# Mutating a minibinder against pyruvate synthase subunit PorC

The target is pyruvate synthase subunit PorC from Chloroflexota.

Target sequence: MQEMIEIRWHGRGGQGVVTAARLLAEAAMEAGYFIQAFPDYGPERSGAPIRAYTRLSRSPISLHSPVKAPDLVIVLDETLLGDPSLLEGLKPDGWLIVNSALPPEFVRRRVGGYKGHLALLDATRIALEVLRRNLPNTPLLGALARLTGLFSLEDLTRHIRHHLAAKFGEDVVRANLEAVRRGFEEVRIDPGQASPGERPIEVPSGGMALPWFELPRGGLILDAGNAIAYRTGDWRTFRPVVEMEKCTHCLYCWLYCPDDAIRVAGGQFLGFDEAHCKGCGICAAVCPPKAIIMVEESRVVAAV

Starting binder: SRERRRRMRRVKRELRPFLFLLRSYRAGKGASPELTAEFLRQFEEISREAADTLDEAHTVRRLEELMEKVREILQ

All structures and outcomes here are computed predictions, untested by experiment.

## The far end of helix 1

The first trial mutates binder Arg23 to Thr, which the calculation strongly disfavors. The arginine lies against target Tyr252 and hydrogen-bonds to the Val286 backbone. The variant cannot be placed reliably on the target, so it is unclear whether losing those contacts is the cause. The starting binder remains the working design.

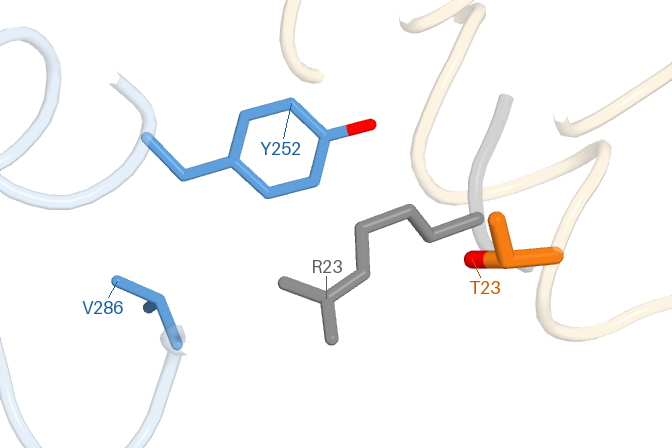
Arg23 to Thr on the earlier pose, with the old side chain gray, the new one orange, and target Tyr252 and Val286 blue. The close-ups each come from a single predicted structure, whose polar contacts are dashed; some don't hold up in repeat predictions, and the text doesn't count them.

Combining Arg23 to Glu, Glu44 to Asp and Leu74 to Phe leaves predicted binding about the same, and none is kept. The binder shifts, positions 23 and 44 lose their hydrogen bonds and only graze target Tyr252, and Phe74 finds no lasting partner. Arginine at 23 is therefore dispensable, at least in this combination.

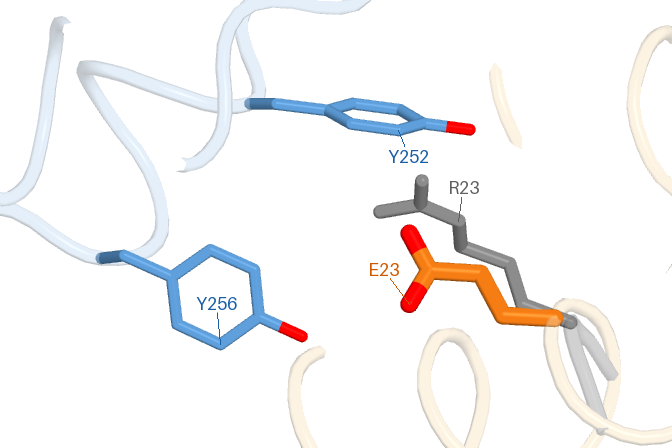
Arg23 to Glu beside target Tyr252 and Tyr256, with the old binder laid onto the new pose.

Arg26 to Met is predicted to strengthen binding. The arginine forms a salt bridge with target Asp71 but sits close to the positive Lys91. Methionine holds neither, while binder Ser24 gains hydrogen bonds to both. Relief of charge repulsion, together with these new bonds, may outweigh the contacts lost here and elsewhere. Met26 enters the working design.

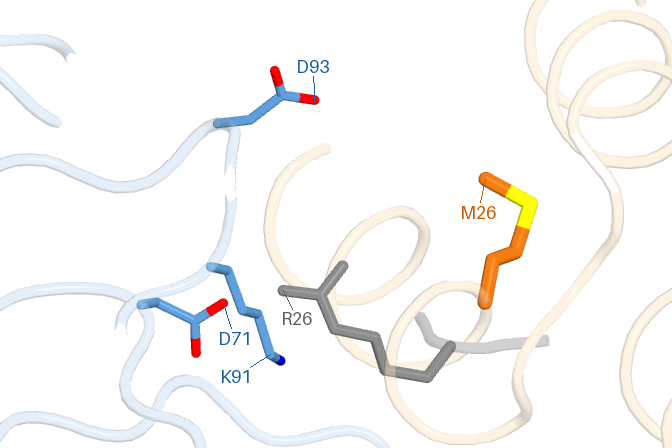
Arg26 to Met with target Asp71, Lys91 and Asp93.

## Light contacts and the interface rim

Ser47 to Ile, in helix 2, is expected to hurt binding greatly. The small serine just brushes target Cys250, Leu251 and Trp254, and with isoleucine no dependable pose emerges. There may be too little room for a branched side chain, and serine stays.

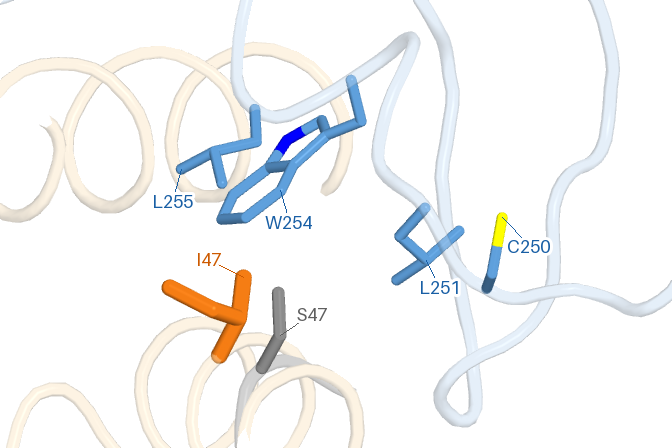
Ser47 to Ile on the earlier pose, with target Cys250, Leu251, Trp254 and Leu255.

The calculation is indifferent to Arg71 to Lys in helix 3. Either positive side chain forms a salt bridge with target Glu3, which plausibly makes them interchangeable. The working design keeps arginine.

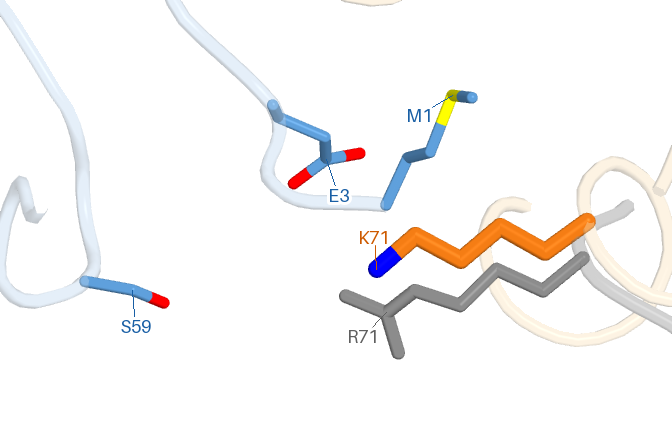
Arg71 to Lys near target Met1, Glu3 and Ser59.

The next trial joins Ser24 to Arg, Gly28 to Ser and Ser47 to Ile, and is predicted to weaken binding sharply. Beforehand, Ser24 hydrogen-bonds to target Asp71, Lys91 and the Met4 backbone, while Gly28 has no regular partner. The variant has no trustworthy pose and is set aside. Ile47 does similar damage alone, so little can be inferred about its companions.

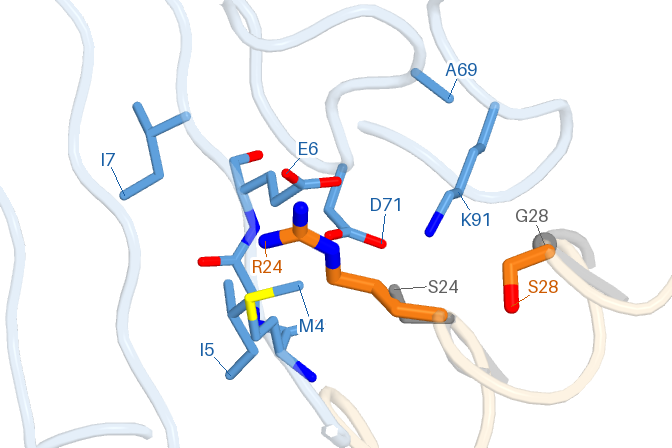
Ser24 to Arg and Gly28 to Ser on the earlier pose, near target residues including Met4, Asp71 and Lys91.

## In and around the target's Tyr252 to Tyr256 helix

Together, Leu15 to Met, Glu44 to Leu and Met67 to Arg are predicted to diminish binding. Met15 keeps leucine's contact with target Trp254 but loses Leu255. Leu44 still meets target Cys250 but gives up the packing and hydrogen bond with Tyr252. Arg67 gains a salt bridge to target Glu3 while approaching the like-charged Arg58. Any of these mutations could be responsible, and all are dropped.

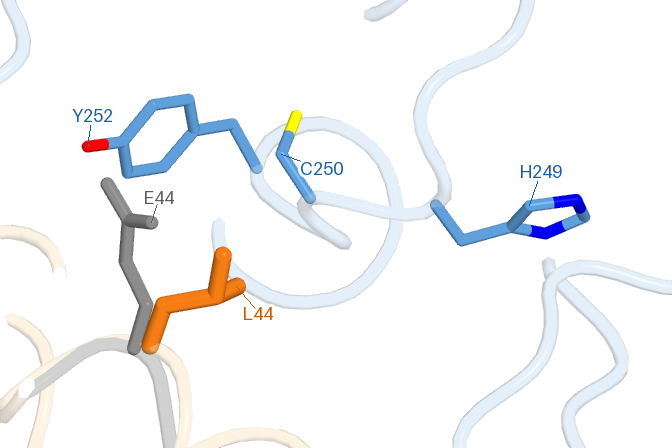
Glu44 to Leu with target His249, Cys250 and Tyr252.

Arg48 to Val is heavily disfavored by the calculation. Valine preserves the packing against target Leu251 and Gly267, but its side chain cannot donate arginine's hydrogen bond to the His249 backbone. That bond probably helps anchor helix 2, and Arg48 is retained.

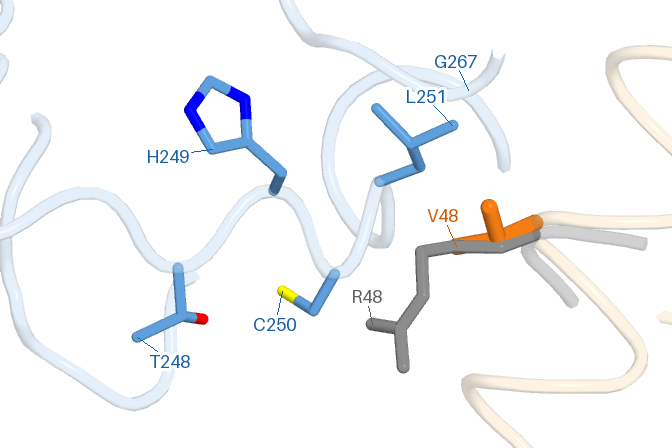
Arg48 to Val beside target Thr248 through Leu251 and Gly267.

A large loss of binding is expected when Arg23 to Met, Ser47 to Ala and Arg48 to Phe come together. Positions 23 and 47 touch the target only lightly in the working design, so losing the bond from Arg48 to target His249 is a reasonable suspect. With no reliable pose, the effects cannot be separated. Nothing is carried forward.

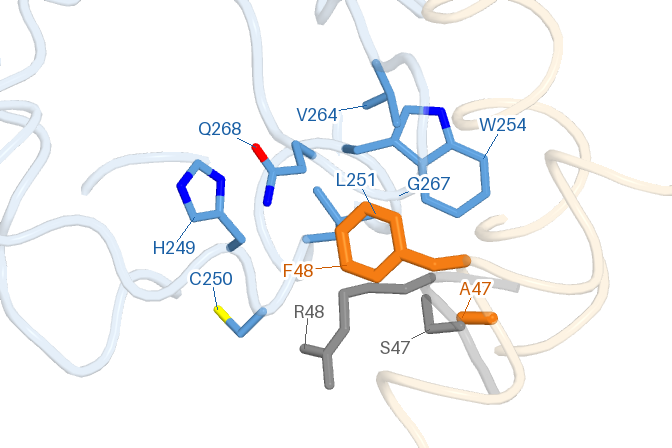
Arg48 to Phe and Ser47 to Ala on the earlier pose, near target residues including His249, Leu251 and Trp254.

Met67 to Trp, over in helix 3, is expected neither to help nor to hurt. Methionine only skims target Glu3, and the larger ring finds nothing to settle against. Binder Ser24 loses its hydrogen bond to target Lys91 at no evident cost. Methionine stays.

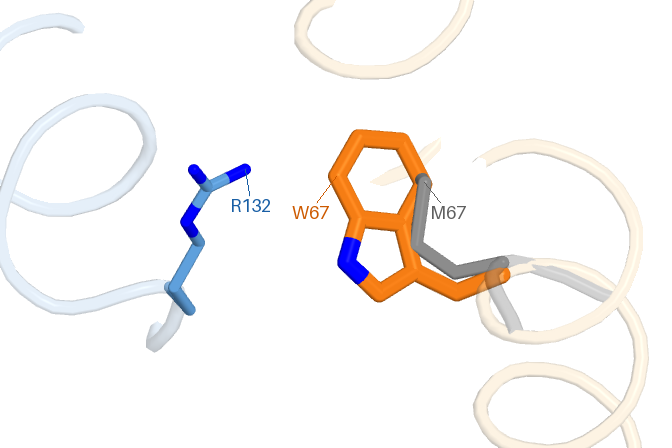
Met67 to Trp near target Arg132, with the old binder laid onto the new pose.

Leu15 to Phe is predicted to weaken binding. Leucine spans target Trp254 and Leu255, whereas phenylalanine meets only Leu255. Nearby, binder Arg16 loses a hydrogen bond to the target backbone and Lys12 gains one. Methionine also covered just part of this patch, which suggests that leucine's shape matters as well as its hydrophobicity. Leu15 remains.

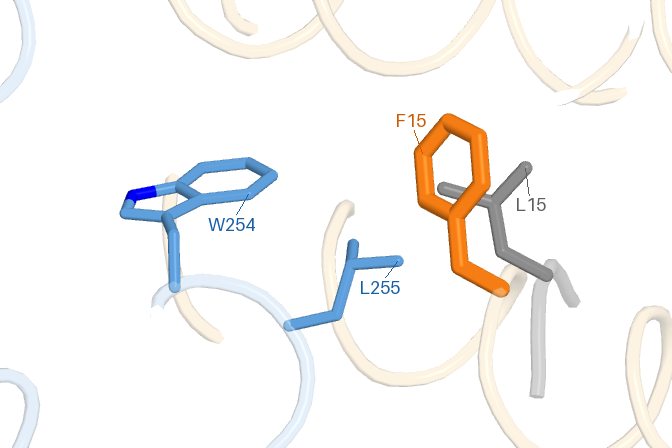
Leu15 to Phe against target Trp254 and Leu255.

The calculation strongly disfavors the combination of Arg9 to Lys, Phe43 to Pro and Ala51 to Leu. In the working design, Arg9 pairs with target Asp260, Phe43 rests on Tyr252 and Leu255, and Ala51 fits against Trp254. The variant yields no credible pose and is discarded. Proline may disrupt helix 2 and leucine may crowd the tryptophan, but neither is tested alone.

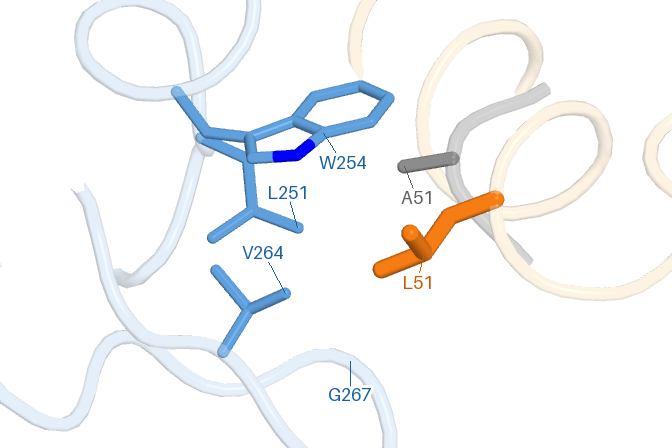
Ala51 to Leu with target Leu251, Trp254, Val264 and Gly267.

Arg48 to Asn is predicted to diminish binding severely and is not adopted. The binder's placement becomes uncertain. Asparagine can donate a hydrogen bond but is probably too short to reach the target His249 backbone. Taken with valine, this suggests that the position needs both length and a donor.

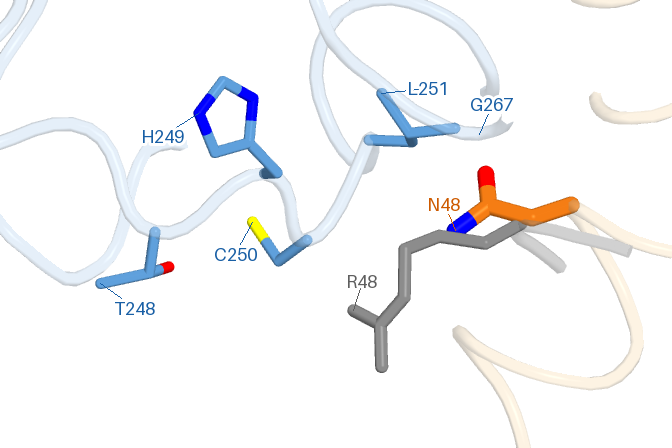
Arg48 to Asn on the earlier pose, beside target Thr248 through Leu251 and Gly267.

## The second half of helix 1 and the face of helix 2

Pro17 to Glu, Ser24 to Arg and Gly28 to Ser are jointly predicted to boost binding, and all join the working design. The pose shifts, position 17 leaves target Leu150, and position 24 loses its hydrogen bonds. None of the new residues holds a lasting contact, so the contacts do not explain the gain. Removing proline may steady helix 1, though no trial isolates this. The result also points to Ile47 as the liability in the earlier trial with Arg24 and Ser28.

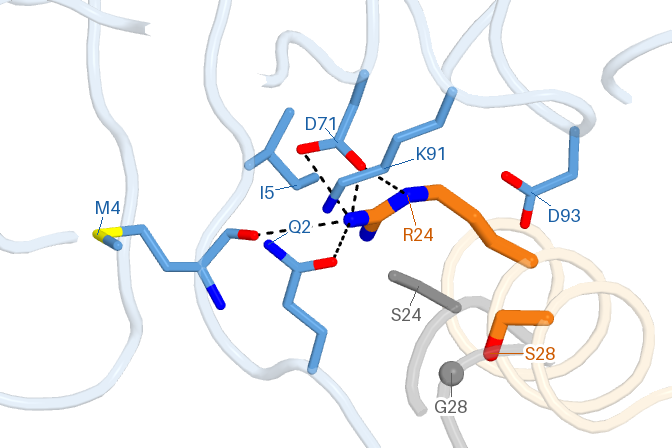
Ser24 to Arg and Gly28 to Ser near target residues including Met4, Asp71 and Lys91.

Phe43 to Val makes no appreciable difference to predicted binding. The ring's packing against target Tyr252 and Leu255 disappears, the binder shifts, and its Leu19 parts from target Tyr256. A well-packed residue can thus be replaceable. The working design keeps phenylalanine.

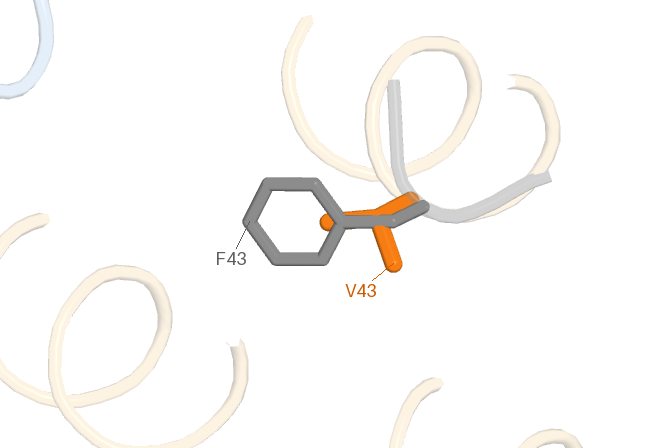
Phe43 to Val with the old binder laid onto the new pose and no target residue near enough to draw.

## The whole interface

The best design carries Pro17 to Glu, Ser24 to Arg, Arg26 to Met and Gly28 to Ser. It is strongly favored over the start, and its interface is predicted with confidence.

Final binder: SRERRRRMRRVKRELREFLFLLRRYMASKGASPELTAEFLRQFEEISREAADTLDEAHTVRRLEELMEKVREILQ

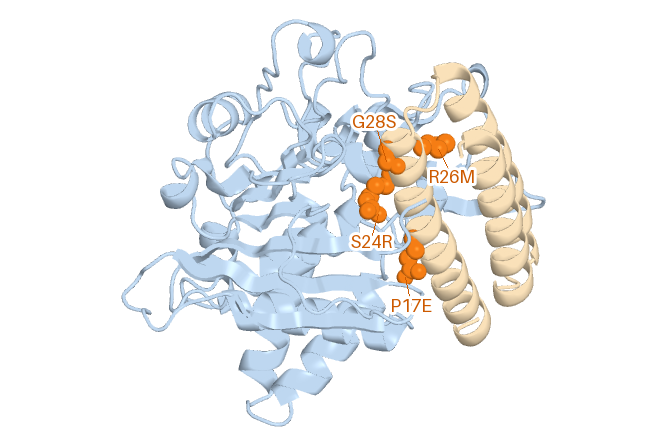
The final complex, with the target pale blue, the binder pale orange and the mutated side chains as orange spheres.

The predictions favor a binder centered on the target's Tyr252 to Tyr256 helix and its adjoining loops. Nonpolar binder residues Met8, Leu15, Leu19, Phe43 and Ala51 cover that helix, helped by the long side chains of Lys12 and Arg16. The binder's positive Arg5, Arg9 and Lys12 pair with target Asp260. From helix 2, Glu44 hydrogen-bonds to target Tyr252, Arg48 to the His249 backbone and Asp52 to the Gly266 backbone.

Among the positions tested, the clearest predicted preferences are leucine at 15, a small residue such as serine at 47, and a long hydrogen-bond donor at 48. Positions 43, 67 and 71 are more forgiving. The calculation argues against threonine at 23, isoleucine at 47, short side chains at 48 and, more tentatively, proline within the helices or a positive residue at 26 facing target Lys91. The retained mutations all lie outside the final contact patch, so the predictions favor preserving that patch while adjusting the stretch of helix 1 beyond it.